Designing a minibinder for an LprI-like protein

The target is the lysozyme inhibitor LprI-like N-terminal domain-containing protein from Rhodobacterales.

Target sequence: MRGGRIFGIGMALLLAARPAVAQDILYSDDATRACLTAAQDSVAQEACIGASANACMSANDLGGTTMGMGGCLDREYQYWDGLLNAYYQTAIARAKKMDAEVRAYTPEAAVAEQTLREMQRAWIPYRDAACDFERAQWGGGTGGGPAAVGCLMRMTGEQALSLGRFGYGQ

Starting binder, the first parent sequence: GLRRAYEELAKAPNDAALIARIKEQVKPPAIPVQRAHGGNTDGDPLAREFMKYAFQFMNTGPVEPLRKAAEALERVERSRQ

Predicted structure:
């Protein structure tokens, strides 16, 4: 008789398909994590975005090539994308609690979860378009790809930190 | 160019508006290294070094990558004379 093992299908973790260049890159999140641990305000936290990508570019002989820069930036972008997804879930949970309390007094104002979801849905295509525009400013040159990924890293890190401050901010 | 930008930033290294303006000077429209290499800098070790430091500055905005980008740019320009 089969034992009753139930594997819940959790939130689909979309492993973003990335070029194979990342397989041999010397990369670690350590610089960013250390920077965030030392940061004492939101300005200092936002200054941490890019620390691991910069360390990665210095650690790799081809760190100034299109593939090297793009690979290093993509690895730190993936770090921030993971944090964004985790912080978004915490922010949703907090928004639900806020709405439950508001519903007792002013039911029509209990829209924190709804507006948070709407904001994030609008933000994703805005980020993608902004980073397409950043790429276009390089006119098809070797800097365009890294610029687009750097833009994704920056904007995703900023959003992650913003949602993190809301989700944990009291 | 970038040497002058470095000299300005070294005097006010935490000036966010200055950092933002200098980041635009590093982009290809402001700095034509990419254009001088036919849009492809990967084949030139000096140009790759400039690109690395330029992107490191654009990522985090600290004075040191900007200085290194300025110095690397001067080497690239000399090598193309």
């Amino acid at each position: 008789m089969r034992g009753g093992r139930i594997f819940g299908i959790g939130m689909a973790l979309l492993l973003a398909a990335r070029p194979a260049v990342a397989q041999d890159i010397l990369y670690s999140d350590d610089a960013t994590r250390a920077c965030l641990t030392a940061a004492q305000d939101s300005v200092a936290q936002e200054a941490c975005i890019g620390a691991s990508a910069n360390a990665c570019m210095s650690a790799n002989d081809l760190g100034g090539t299109t593939m090297g820069m793009g690979g290093c930036l993509d690895r730190e972008y993936q770090y921030w994308d993971g944090l964004l997804n985790a912080y978004y879930q915490t922010a949703i949970a907090r928004a639900k609690k806020m709405d439950a309390e508001v519903r007792a007094y002013t039911p029509e104002a209990a829209v924190a979860e709804q507006t948070l979801r709407e904001m994030q849905r609008a933000w994703i295509p805005y980020r993608d378009a902004a980073c397409d525009f950043e790429r276009a400013q390089w006119g098809g040159g070797t800097g365009g790809g890294p610029a687009a990924v750097g833009c994704l890293m920056r904007m995703t890190g900023e959003q992650a930190l913003s949602l993190g401050r809301f989700g944990y901010g009291q | 160019g970038l040497r002058r930008a470095y000299e300005e930033l070294a005097k006010a290294p935490n000036d966010a508006a200055l950092i933002a303006r200098i980041k635009e000077q590093v982009k290809p429209p402001a700095i034509p290294v990419q254009r001088a290499h036919g849009g492809n800098t990967d084949g030139d070790p000096l140009a790759r070094e400039f690109m690395k430091y330029a992107f490191q500055f654009m990522n985090t905005g600290p004075v040191e990558p900007l200085r290194k980008a300025a110095e690397a740019l001067e080497r690239v320009e000399r090598s193309r004379q």

All structures and binding outcomes here are computer predictions, not laboratory measurements.

True or false: swapping the binder's lysine 52 to aspartate and phenylalanine 55 to leucine changes binding very little? False; predicted binding deteriorates sharply. In the parent sequence, both sit on helix 3, where Lys52 rests against the target's Met57 and Gly63, and Phe55 nestles among its Met57, Met69, Trp138, Gly143, Pro146 and Ala147. The mutant cannot be placed reliably. Leucine may underfill this greasy pocket, and aspartate lacks lysine's long hydrocarbon stem, but either swap could be responsible.

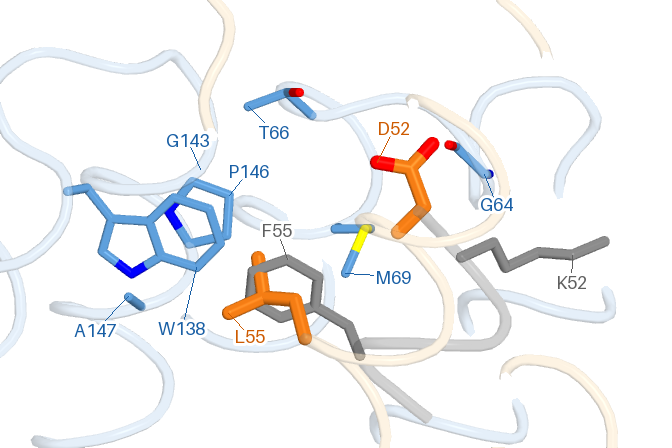
Phenylalanine 55 to leucine and lysine 52 to aspartate near the target's Met69, Trp138 and Pro146, with old side chains gray, new ones orange and target residues blue. These views use one predicted model apiece and draw its polar contacts as dashes; the text follows the consensus of the predictions, so the two can differ.

What do proline 29 to leucine and methionine 58 to arginine do to binding? They are predicted to enhance it, so this mutant becomes the parent sequence. Position 29, on helix 2, goes from grazing the target's Gln137 to making no lasting contact. Position 58, on helix 3, trades packing on the target's Trp138 for a salt bridge with its Glu134. That charge pairing is the likeliest benefit, though leucine may also suit a helix better than proline.

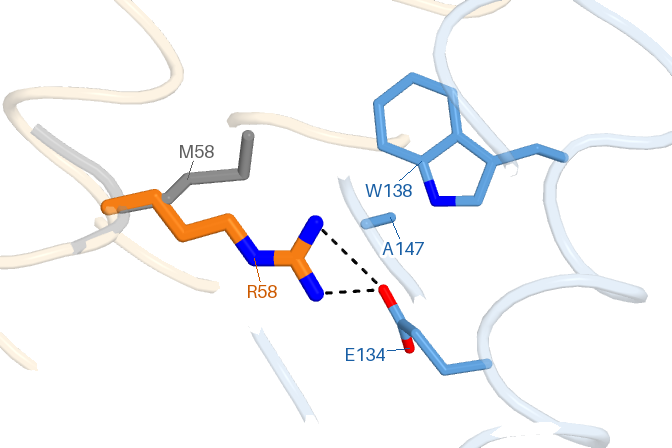
Methionine 58 to arginine beside the target's Glu134, Trp138 and Ala147.

Would glutamine 56 to valine and arginine 58 to leucine tighten or loosen the grip on the target? Loosen it greatly, the prediction says, so both are discarded. Gln56, on helix 3, hydrogen-bonds to the target's Asn54 and Ser58, whereas valine only touches its Met57. Leu58 leans on the target's Trp138 instead of pairing with Glu134, and the binder shifts position. Greasy side chains seem poor substitutes for these polar links.

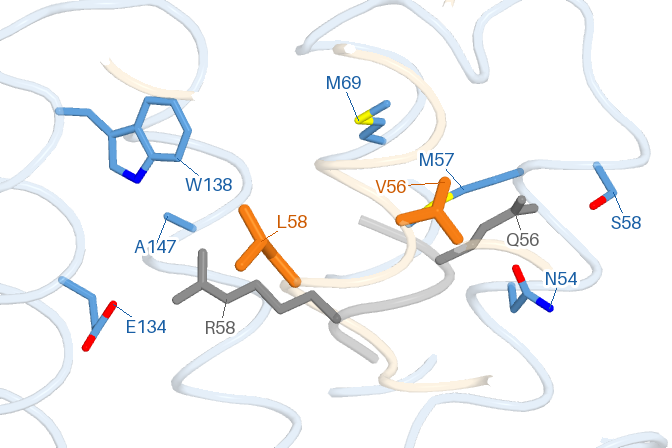
Glutamine 56 to valine and arginine 58 to leucine near the target's Asn54, Ser58, Glu134 and Trp138.

In what direction, if any, would aspartate 42 to serine and arginine 48 to lysine move binding? Steeply downward in the prediction, and the parent sequence stays. Asp42, in a loop, hydrogen-bonds to the backbone and side chain of the target's Thr66, while Arg48, on helix 3, lies against its Gly64 and Thr65. No dependable arrangement emerges for the mutant. Shortening both side chains may release this patch, even though lysine preserves the positive charge.

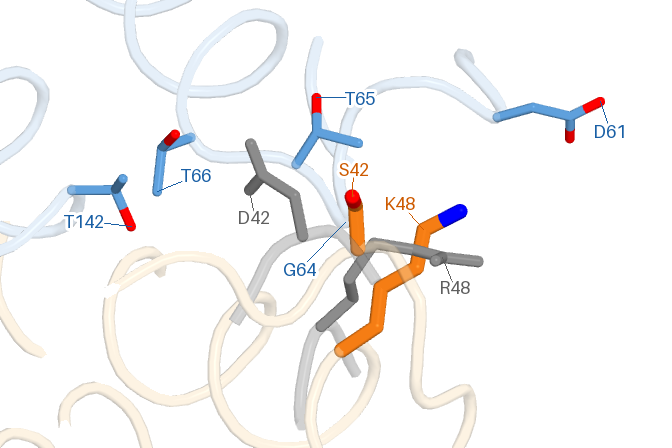
Arginine 48 to lysine and aspartate 42 to serine beside the target's Gly64, Thr65 and Thr66.

Does the mutant with isoleucine 31 to lysine and aspartate 42 to glutamate bind less or more avidly than the parent sequence? Far less avidly, by prediction, and it is dropped. Glu42 keeps aspartate's contacts. Lys31, on helix 2, touches the target's Trp138 as isoleucine did and adds a hydrogen bond to its Gln137, but the binder's Lys27 loses hold of both. The new lysine may displace its neighbour, although the longer glutamate could also strain its loop.

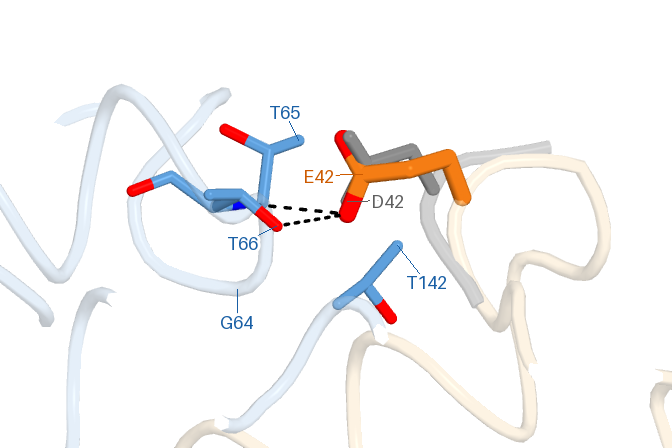
Aspartate 42 to glutamate beside the target's Thr65 and Thr66.

Is this binder improved by histidine 37 to asparagine and proline 65 to valine? It appears so; predicted binding strengthens, and this mutant becomes the parent sequence. Neither position, on helices 2 and 4 respectively, touches the target consistently before or after, so contacts do not explain the gain. An effect on the binder's own fold is possible.

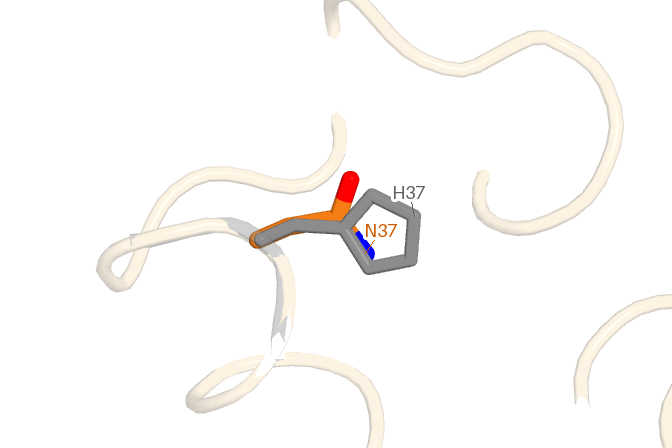
Histidine 37 to asparagine, with no target residue near enough to show.

True or false: isoleucine 31 to leucine and methionine 51 to tryptophan change binding very little? True as predicted, so the parent sequence is retained. Leu31 preserves the hydrophobic contact with the target's Trp138. On helix 3, Trp51 keeps methionine's contact with the target's Met69 and also reaches its Trp138 and Gly143. However, the binder's Phe55 loses Gly143 and its Lys52 loses Gly64, so the larger ring may merely redistribute the packing.

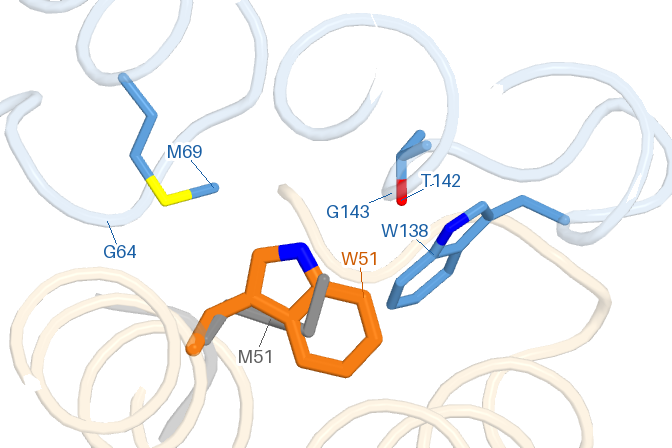
Methionine 51 to tryptophan among the target's Met69, Trp138 and Gly143.

How do glutamine 34 to tyrosine and asparagine 40 to aspartate affect binding? They are expected to impair it and are not kept. From helix 2, Gln34 hydrogen-bonds to the target's backbone at Trp138, Thr142 and Gly143; tyrosine only presses against these residues. Loop residue 40 still touches the target's Thr142, but the binder's Thr41 loses its hydrogen bonds there. Exposed backbone probably favors a well-placed amide over a bulky ring.

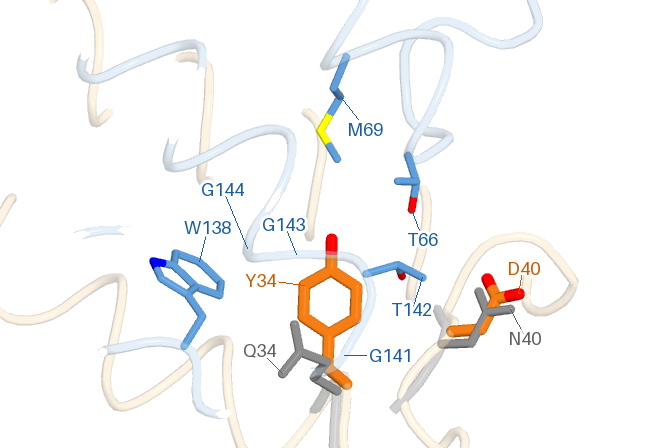
Glutamine 34 to tyrosine and asparagine 40 to aspartate near the target's Trp138, Thr142 and Gly143.

Would alanine 30 to serine and asparagine 40 to glutamate tighten or loosen the grip? Loosen it considerably in the model, leaving the parent sequence in place. Ser30, on helix 2, meets the target's Trp138 as alanine did, though with a more polar group. Glu40 only brushes the target's Thr142, and the backbone of the binder's Thr41 again loses its hydrogen bond there. Both acidic replacements at 40 accompany this loss, suggesting that negative charge unsettles the loop.

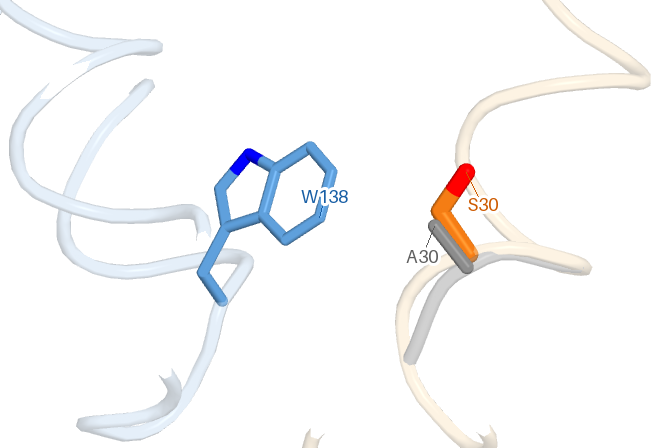
Alanine 30 to serine against the target's Trp138.

Which way, if any, would glutamine 34 to asparagine and threonine 60 to alanine move binding? Far downward, as computed, so neither is adopted. Asn34 hydrogen-bonds to the target's Thr142 but misses the backbone groups glutamine held, presumably because it is shorter. On helix 3, Thr60 touched the target's Gly50 and hydrogen-bonded to its Asn54; alanine, lacking a hydroxyl, just touches its Ala47. The binder's Lys27 also loses its salt bridge to the target's Glu134.

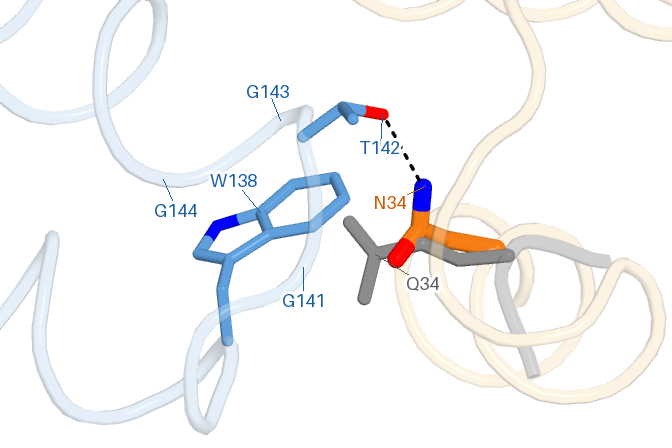
Glutamine 34 to asparagine near the target's Trp138, Thr142 and Gly143.

With alanine 30 to tryptophan and glutamine 56 to leucine, does the binder hold on less or more avidly? Much less avidly, the model predicts, and the mutant is set aside. Trp30 still contacts the target's Trp138 but may crowd out the binder's Lys27 and Ile31, which both leave that ring. Leu56 retains packing and its backbone hydrogen bond to the target's Asn54, but its side chain cannot bond to Asn54 or Ser58.

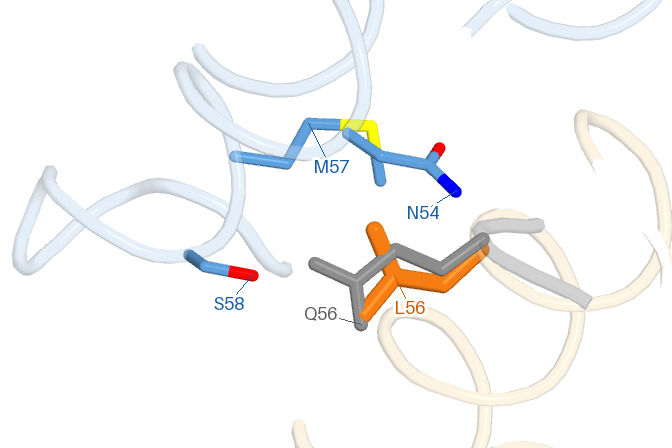
Glutamine 56 to leucine beside the target's Asn54, Met57 and Ser58.

Is this binder improved by arginine 48 to serine and glutamine 56 to histidine? It appears not; predicted binding worsens greatly, and the parent sequence stands. Ser48 replaces arginine's packing with hydrogen bonds to the target's backbone at Gly64 and Thr65. His56 keeps most of glutamine's contacts, though its backbone no longer bonds to the target's Asn54. The binder's Phe57 gains contacts while its Lys27 leaves the target's Glu134 and Gln137, suggesting an unfavorable reseating.

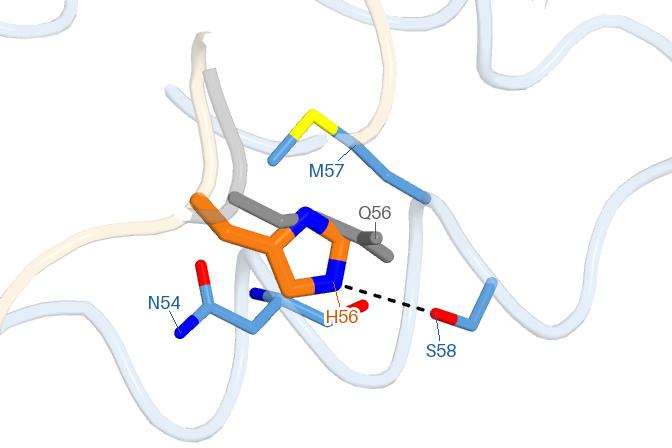
Glutamine 56 to histidine beside the target's Asn54, Met57 and Ser58.

True or false: lysine 27 to histidine and arginine 58 to threonine change binding very little? False; modelled binding deteriorates, and the swaps are dropped. Lys27, on helix 2, and Arg58 both form salt bridges with the target's Glu134, and Lys27 also hydrogen-bonds to its Gln137. His27 retains only contact with the target's Trp138, while Thr58 scarcely reaches its Arg154. Leaving Glu134 without these positive partners probably accounts for the decline.

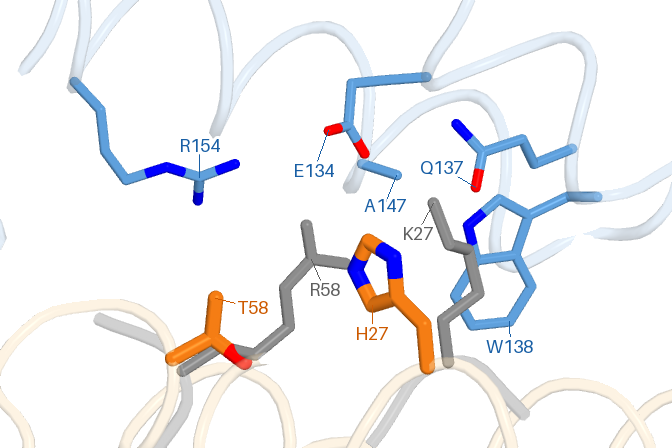
Lysine 27 to histidine and arginine 58 to threonine near the target's Glu134, Gln137, Trp138 and Arg154.

What happens to binding with lysine 52 to tyrosine and arginine 58 to isoleucine? It is predicted to suffer badly, so the parent sequence remains. Tyr52 keeps lysine's contacts with the target's Gly63 and Gly64, hydrogen-bonds to its Met57 backbone and reaches its Met69, which the binder's Met51 loses. Ile58 gives up the salt bridge for packing on the target's Trp138. Tyrosine's new contacts apparently cannot compensate, and its bulk may itself do harm.

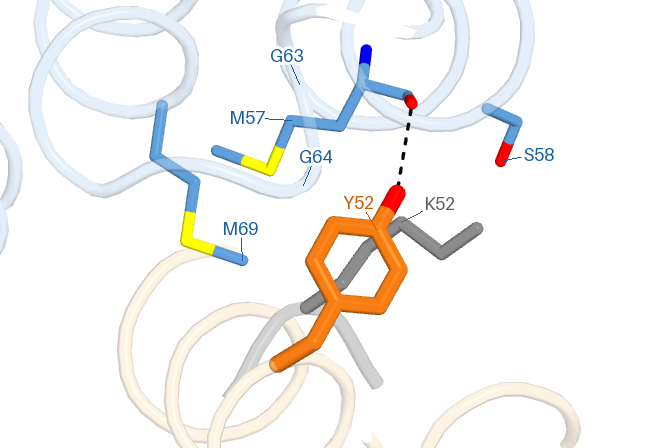
Lysine 52 to tyrosine among the target's Met57, Gly63, Gly64 and Met69.

Would isoleucine 31 to alanine and arginine 58 to tyrosine tighten or loosen the grip? Loosen it greatly, according to the prediction, and neither is carried forward. Ala31 no longer reaches the target's Trp138, and the binder's Gln34 loses its hydrogen bond to that residue's backbone. Tyr58 hydrogen-bonds to the target's Glu134, but a neutral hydroxyl probably cannot replace arginine's charge.

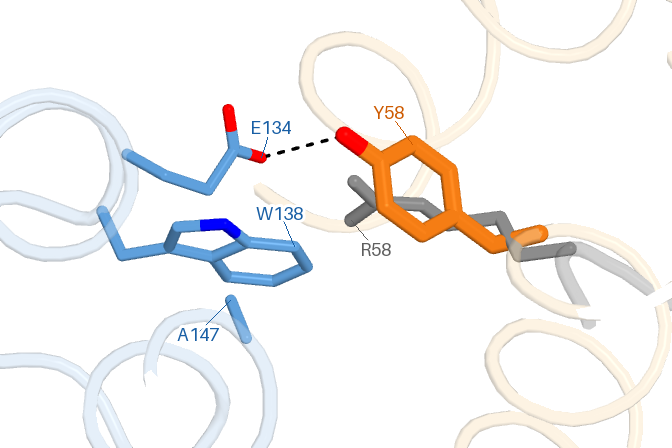
Arginine 58 to tyrosine beside the target's Glu134 and Trp138.

The best design carries proline 29 to leucine, histidine 37 to asparagine, methionine 58 to arginine and proline 65 to valine. It is predicted to bind far better than the starting binder, with a confidently modelled interface.

Its sequence is: GLRRAYEELAKAPNDAALIARIKEQVKPLAIPVQRANGGNTDGDPLAREFMKYAFQFRNTGPVEVLRKAAEALERVERSRQ

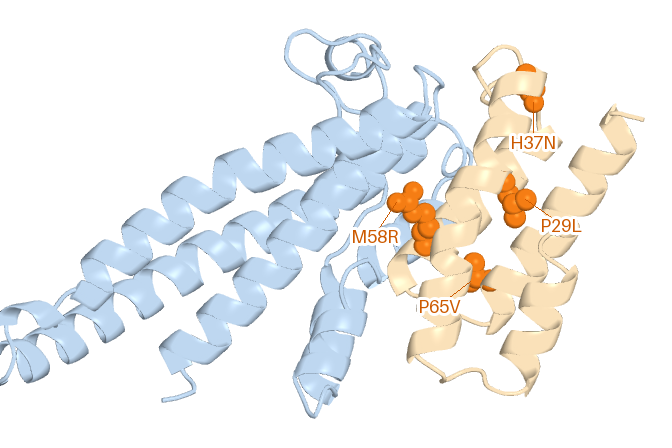
The final complex, with the target pale blue, the binder pale orange and the side chains that differ from the start as orange spheres.

Because the swaps came in pairs, individual preferences remain inferences. The predictions favor a hydrophobic centre, with the binder's Phe55 among the target's Met69, Trp138 and Pro146, methionine or tryptophan at binder position 51, and small Ala30 and isoleucine or leucine at 31 against the target's Trp138. They also favor long, positive side chains at binder positions 27 and 58, facing the target's Glu134.

Around this centre, the predictions favor polar groups with the proper reach: the binder's Gln34, Asn40 and Thr41 around the target's Thr142, Asp42 at its Thr66, and Gln56, Asn59 and Thr60 at its Asn54. The binder's Arg48 and Lys52 supply long stems that lie along the target's Gly63 to Thr65 loop. Changes to avoid, on these predictions, include removing the charge at binder position 58, trading either interface glutamine for a greasy or ring-shaped side chain, placing an acid at 40, and crowding Lys27 from positions 30 or 31.